# Fitting a helical minibinder to the loops and strands of lactoylglutathione lyase

This site on Lactococcus lactoylglutathione lyase mixes small nonpolar side chains with exposed backbone. Alanine, leucine, valine and proline offer surface to cover, while the loops present peptide groups that need hydrogen bonds if water is displaced from them. A binder has to accommodate both kinds of chemistry at close range.

Target sequence: MITLNVNSLVNAEIFWKTLGLEDEIALNEAPESVPQNLAVEVKHLKEIYDKVVDLGLALSPITATADHRQLFSFVGPEGNLFILIEQEQK

Starting binder, 89 residues: SERREDIEEYKEWIENFRAHVERFLERASKMPKEVRRRYLQNIMLVLEMGAEMVLEKLGDDDEDDADEVEEIFEEIEEVLEILEKAYNQ

In silico complex, binder last:
């Protein structure tokens, strides 16, 4: 589980719950923290991508890695850089 | 065709990206400078990742759509210049 420093705990909880990722990221309230760069493995990448588009955030298009996992990146509401990579299914 | 769909997707992508950058810059002066610069760095990184994807998908084709592809890259370069200016202020 990855820990993310956030300026607003309430807003961050809403944001990550909106993406359906509240169980993938632990939140620590740290006002005025500098933005971080984080990579997160996720299920259902396309659904999350569509939600990020609907939120109007800066994002890359979806691409595939050499091992055929899809990924994209985006800048979160507090300026953190996230790279989301689709989990392989067992 | 898949190439035509990709061109339309990337045109829409960069148009939306530019709109986000313009909205962000309207509010950027209210941020602490260190936070603003890091935010801008991350926006530029995402733009560069997107540009690499466009280049990989469309960059080695000399078909009839060359002007449209060039327009996408020109827009990307314009947005990057806007971001670089803001970063150096």
């Amino acid at each position: 589980m990855i820990t993310l420093n956030v300026n607003s705990l309430v807003n961050a909880e809403i944001f990550w719950k909106t993406l359906g990722l509240e169980d993938e990221i632990a939140l620590n309230e740290a006002p005025e923290s500098v933005p971080q760069n984080l990579a997160v493995e996720v299920k259902h990448l396309k659904e999350i991508y569509d939600k990020v588009v609907d939120l109007g955030l800066a994002l890359s298009p979806i691409t595939a890695t050499a091992d055929h996992r899809q990924l994209f990146s985006f800048v979160g509401p507090e300026g953190n850089l996230f790279i989301l990579i689709e989990q392989e299914q067992k | 065709s898949e190439r035509r769909e990709d061109i339309e997707e990337y045109k829409e992508w960069i148009e939306n990206f530019r709109a986000h950058v313009e909205r962000f810059l309207e509010r950027a002066s209210k941020m602490p400078k260190e936070v603003r610069r890091r935010y801008l760095q991350n926006i530029m990184l995402v733009l560069e990742m997107g540009a690499e994807m466009v280049l990989e998908k469309l960059g080695d084709d000399d078909e009839d759509d060359a002007d449209e592809v060039e327009e996408i890259f020109e827009e990307i370069e314009e947005v990057l210049e806007i971001l670089e200016k803001a970063y150096n202020q």

Every structure and binding effect described here is a computational prediction rather than a measurement.

Helix 1 of the binder follows the target loop from G56 to P61. Helix 2 crosses the target strands bearing S73, V75 and L81 and also meets the neighbouring loops. Each step makes one replacement in the parent, the best design so far, and only a replacement that ranks better is carried forward.

## Step 1: N16Y

Binder N16, on helix 1, has no lasting contact with the target. With tyrosine here, the design is a better predicted binder and becomes the parent.

Y16 lies against target V53, G56, L57 and L59 and hydrogen bonds to the L57 backbone. The gain probably comes from reaching a nonpolar patch that asparagine leaves uncovered, while also pairing with a backbone group.

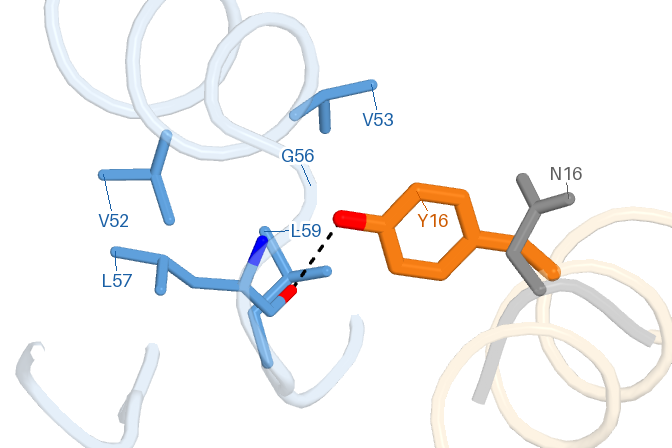
N16Y, with the old side chain in gray, the new one in orange, and target V52, V53, G56, L57 and L59 in blue. These views use one predicted model apiece and draw its polar contacts as dashes; some don't hold up in repeat predictions, and the text doesn't count them.

## Step 2: F17M

Next along helix 1, F17 rests on target A58 and L59. The methionine variant ranks better, so the parent now carries N16Y/F17M.

M17 touches only target A58. On helix 2, R38 gains target G79 and I43 moves from target V75 to A58, while L45 loses target L81 and V46 loses target V75. A flexible side chain may let the helices settle differently, but the contacts do not clearly explain the gain.

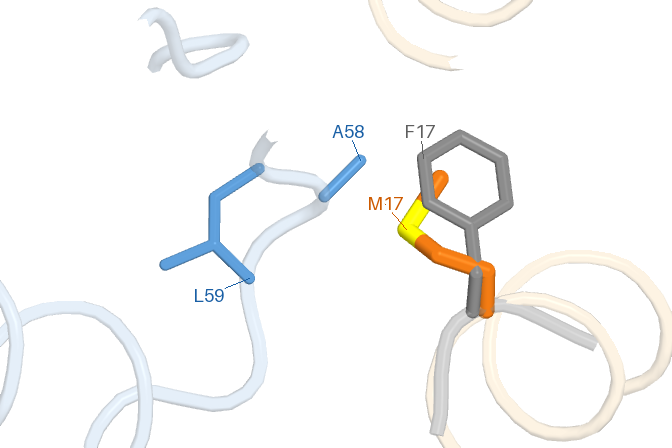
F17M beside target A58 and L59.

## Step 3: I43V

Binder I43, on helix 2, contacts target A58. Shortened to valine, it gives a poorer predicted binder.

V43 touches target A58 and V75, but binder Y39 loses its hold on target P77 and E78, and binder V46 leaves target S73. Isoleucine's extra carbon may help set the position of the helix.

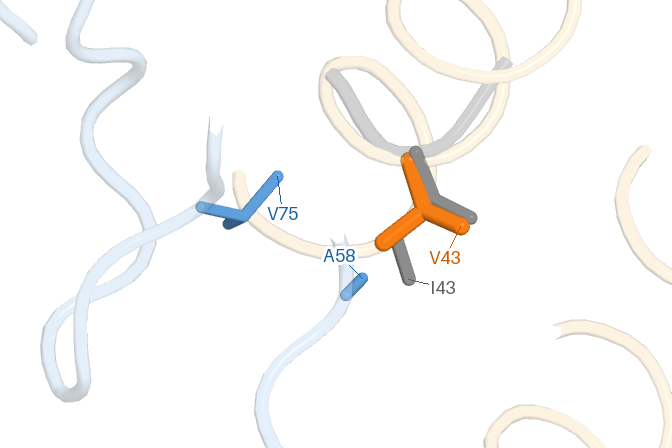
I43V with target A58 and V75.

## Step 4: N42R

N42 on helix 2 sits against target V75 and L81 and hydrogen bonds to the G79 backbone. The arginine variant is predicted to bind more weakly.

R42 keeps those contacts and adds hydrogen bonds to target N37 and the P35 backbone. Meanwhile binder R38 loses target G79, and binder V46 loses target S73. The added bonds may not repay the cost of confining and desolvating a long, charged side chain.

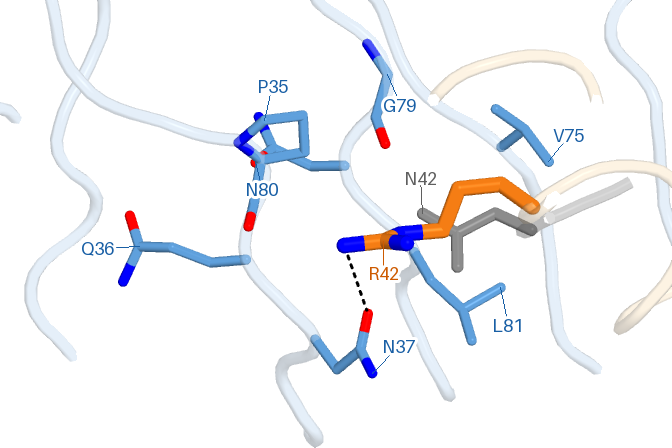
N42R among target P35, N37, V75, G79 and L81.

## Step 5: V46F

V46, in the middle of helix 2, nestles against target L59, S60, S73 and F74, where loop meets strand. Phenylalanine here ranks far worse.

No reliable bound arrangement emerges, so there are no new contacts to interpret. The ring is plausibly too large for the space that valine fills.

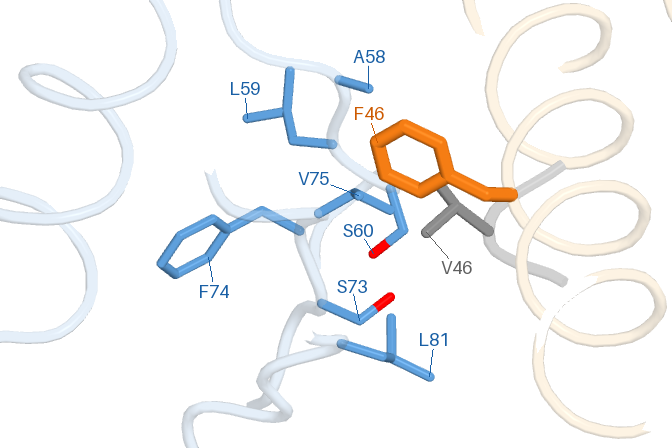
V46F with target L59, S60, S73, F74 and V75.

## Step 6: H20N

H20 on helix 1 hydrogen bonds to the backbone of target G56 and leans on L57 and A58. With asparagine, the design ranks about the same, and the parent keeps histidine.

N20 only grazes target G56. However, binder F24 now covers target L57 and A58, and binder R27 bonds to the target L55 backbone, which may make up for the loss.

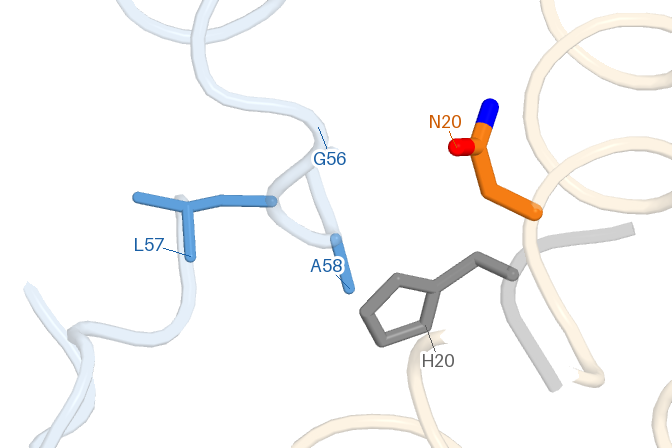
H20N next to target G56, L57 and A58.

## Step 7: W13M

W13 on helix 1 covers target S60 and P61 and hydrogen bonds to the L59 backbone. Replacing it with methionine yields a poorer predicted binder.

M13 touches target L59, S60 and P61, but the hydrogen bond is gone, and binder Y16 slips off target V53. Tryptophan probably suits this loop because it combines a broad face for proline with an NH for the backbone.

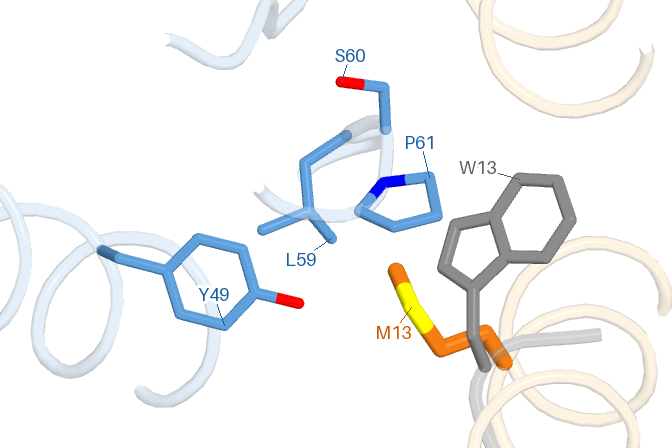
W13M with target Y49, L59, S60 and P61.

## Step 8: G50E

G50 on helix 2 makes only glancing contact with target P61. The glutamate variant is predicted to bind far more weakly.

E50 presses on target S60 and P61, while binder Y16 loses target V53 and binder Y39 loses target P77 and E78. A side chain here may wedge the partners out of alignment, and partly burying a charge could add to the cost.

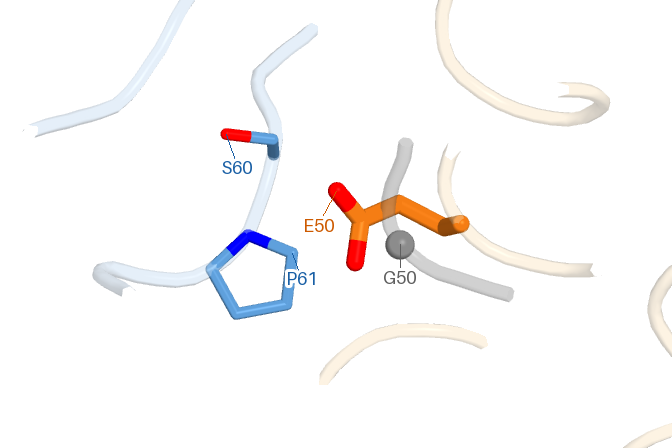
G50E opposite target S60 and P61.

## Step 9: Y39K

Y39 on helix 2 lies over target V75, E78 and G79 and hydrogen bonds to the P77 backbone. Lysine in its place ranks worse.

K39 retains the bond and the loop contacts but misses target V75, and binder V46 loses target S73 and F74. The ring seems to span loop and strand in a way that the slender lysine cannot.

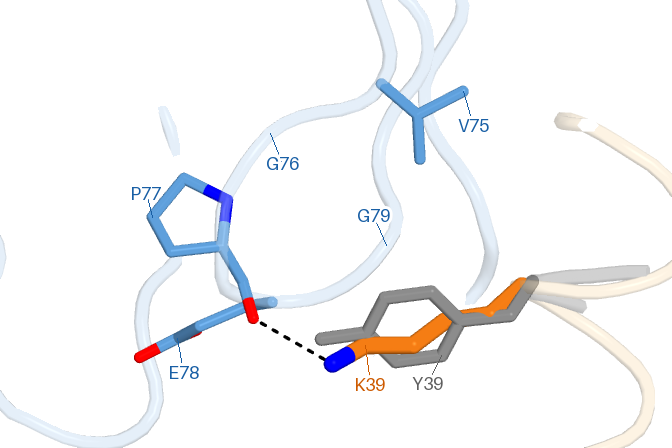
Y39K along the target segment from V75 to G79.

## Step 10: M53Q

Binder M53, farther along helix 2, touches target P61 and T63. Glutamine leaves predicted binding essentially unchanged.

Q53 keeps both contacts and adds a hydrogen bond to the target P61 backbone, while binder V46 loses target S73 and F74. The position apparently tolerates a polar group, with gains and losses perhaps cancelling.

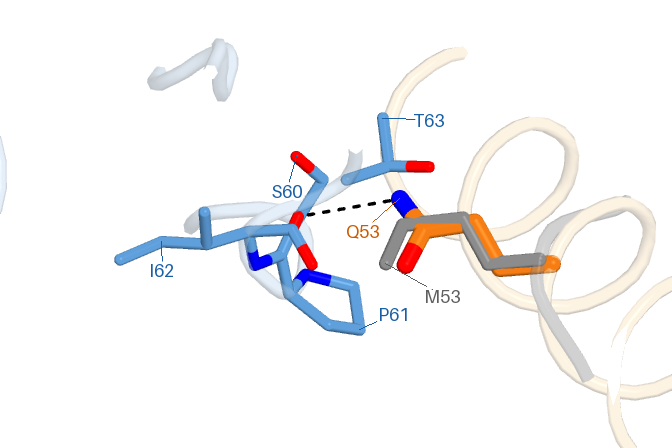
M53Q near target S60, P61, I62 and T63.

## Step 11: M49L

Binder M49, on helix 2, rests against target S73. The leucine variant ranks about level with the parent.

L49 just brushes target S73. Binder V46 loses target S73 and F74, while binder Y39 gains contacts with target P77 and E78. Close packing from position 49 appears to contribute little.

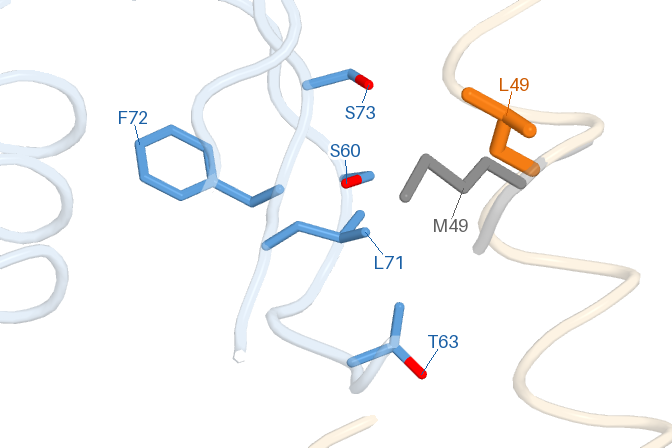
M49L with target S60, T63, L71, F72 and S73.

## Step 12: G50M

Binder G50, which skims target P61, is replaced here by uncharged methionine. The result is a far poorer predicted binder.

M50 meets target S60 and P61, but binder Y16 loses target V53, and binder V46 loses target L59 and S73. Since glutamate and methionine both fare badly, bulk is a likelier cause than charge. Glycine probably lets helix 2 approach the loop closely.

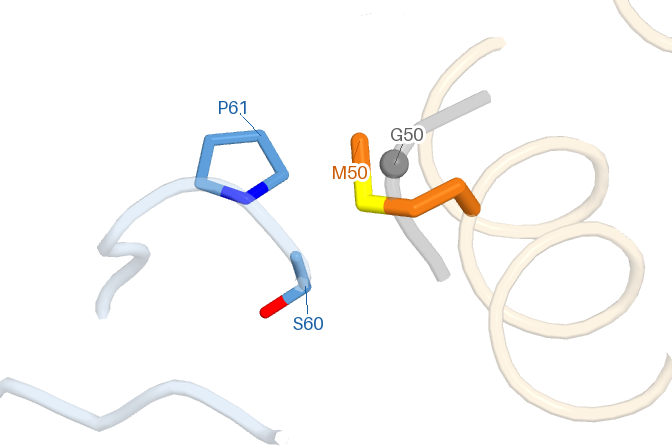
G50M facing target S60 and P61.

## Step 13: W13V

Valine replaces binder W13, whose ring covers target S60 and P61 and bonds to the L59 backbone. This design ranks far worse.

V13 reaches only target P61, although binder M17 picks up target L59. The order of tryptophan, then methionine, then valine suggests that coverage of the loop matters as well as the hydrogen bond.

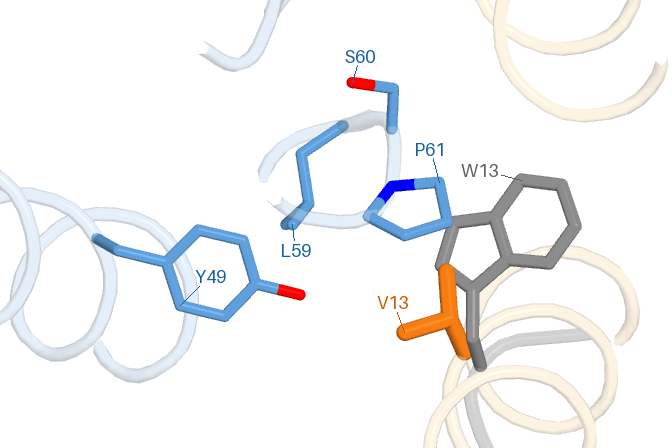
W13V beside target Y49, L59, S60 and P61.

## Step 14: Y16H

Binder Y16 contacts target V53, G56, L57 and L59, with a hydrogen bond to the L57 backbone. The histidine variant is predicted to bind about as tightly, and tyrosine stays.

H16 preserves the bond and the packing against target V53, G56 and L59. A polar ring that reaches this patch may be enough, which would explain why both residues do what asparagine does not.

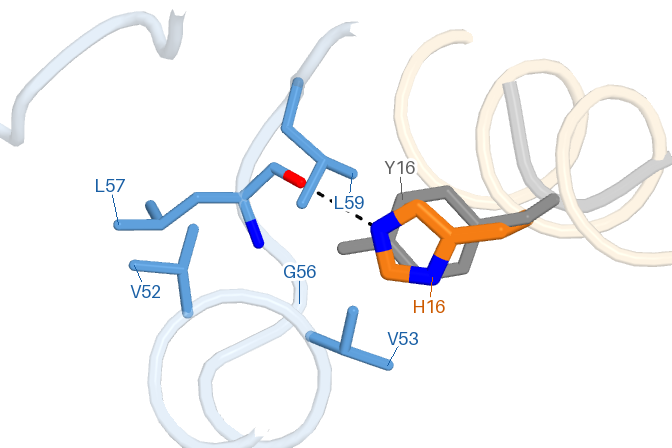
Y16H with target V52, V53, G56, L57 and L59.

## Step 15: V46Q

Glutamine replaces binder V46 amid target L59, S60, S73 and F74. Predicted binding is far weaker.

Q46 hydrogen bonds to the backbones of target L59 and S73 and to the S73 side chain, and it touches L59 and L81. Packing against target S60, S73 and F74 is lost. Together with V46F, this suggests a space suited to a compact nonpolar group, where hydrogen bonds do not compensate for a poor fit.

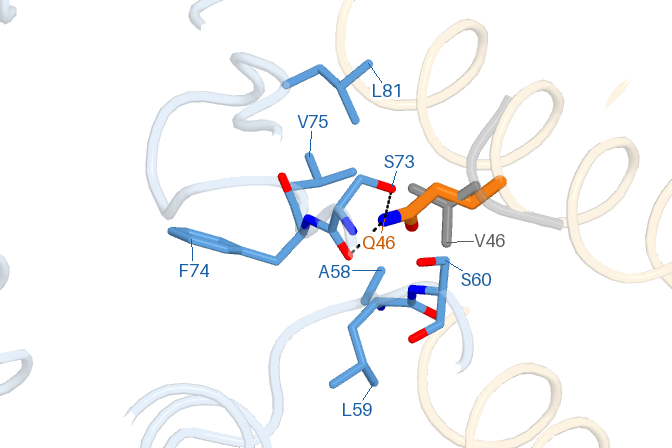
V46Q among target L59, S60, S73, F74 and L81.

## Step 16: E9A

E9 on helix 1 makes no persistent contact with the target. Alanine ranks about the same.

A9 does not engage the target either, so the position probably lies outside the working interface.

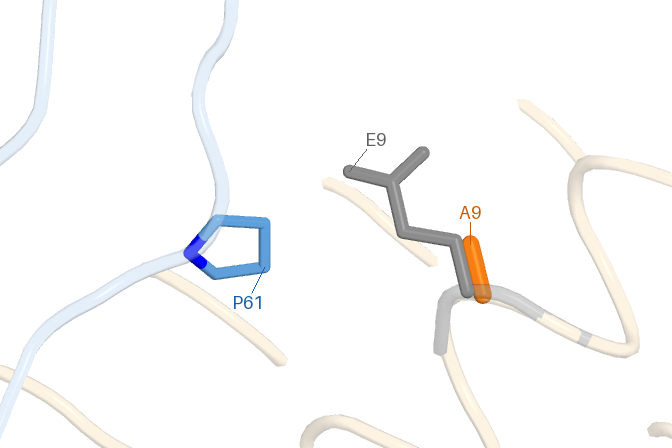
E9A shown with target P61.

## Step 17: R38K

R38 on helix 2 lies along target P35 and G79. With lysine, the design is a comparable predicted binder.

K38 keeps those contacts, touches target N80, and hydrogen bonds to N80 and the target E78 backbone. At the rim of the interface, such bonds may do little more than replace bonds to water.

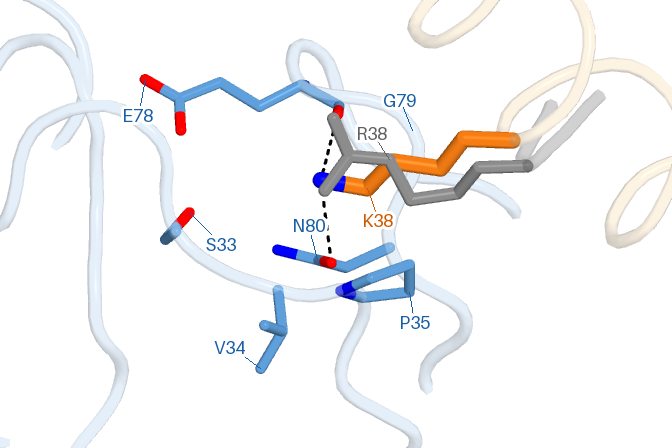
R38K near target P35, E78, G79 and N80.

## Step 18: M49W

Tryptophan replaces binder M49, which contacts target S73. The ranking is essentially unchanged.

W49 spreads across target L71, S73 and I83, while binder V46 loses target S73 and F74. There is room for a large ring, but the added surface may be offset by poorer seating of V46.

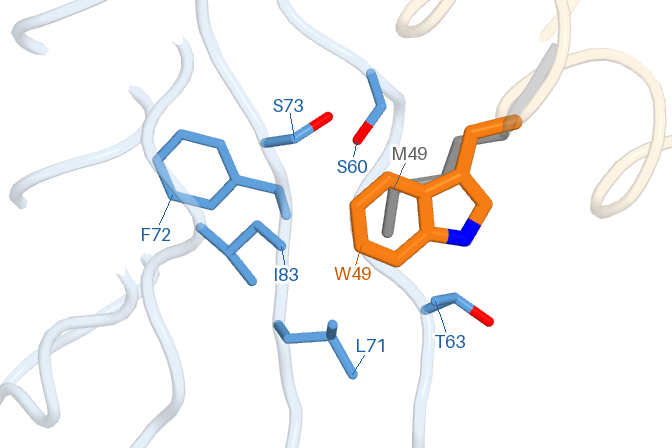
M49W with target T63, L71, S73 and I83.

## The resulting design: N16Y/F17M

The best design overall carries N16Y/F17M. It ranks far better than the starting binder, and its interface is predicted with confidence.

Final sequence: SERREDIEEYKEWIEYMRAHVERFLERASKMPKEVRRRYLQNIMLVLEMGAEMVLEKLGDDDEDDADEVEEIFEEIEEVLEILEKAYNQ

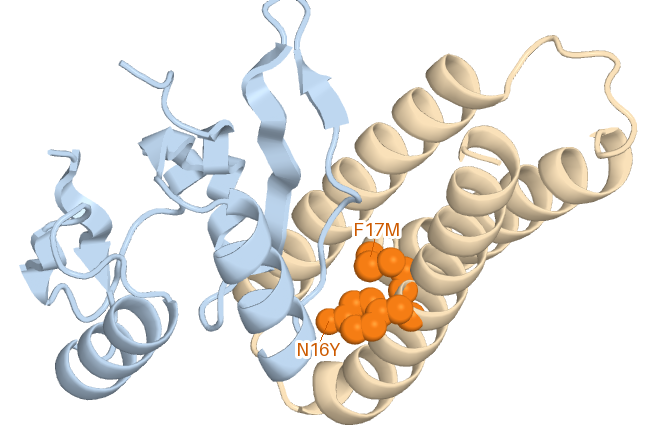
The final complex, with the target in pale blue, the binder in pale orange and the N16Y/F17M side chains as orange spheres.

## What this target wants from a binder

Along the target loop from G56 to P61, the predictions favor rings that both cover surface and bond to backbone. On helix 1, that means tryptophan at binder position 13 and tyrosine or histidine at 16. Methionine is favored over phenylalanine at 17, beside target A58.

On helix 2, the predictions favor a close fit, above all compact, nonpolar V46 and G50 with no side chain. Binder Y39 and N42 link target V75 to the backbone of the P77 to G79 loop, and isoleucine is preferred to valine at 43. Binder positions 9, 20, 38, 49 and 53 accept the replacements tried without clear gain or loss.

The changes to avoid are added bulk at binder positions 46 and 50, loss of the ring at 13 or 39, and arginine at 42. Extra hydrogen bonds alone are a poor guide here, since those added at 38, 42, 46 and 53 bring no improvement in predicted binding.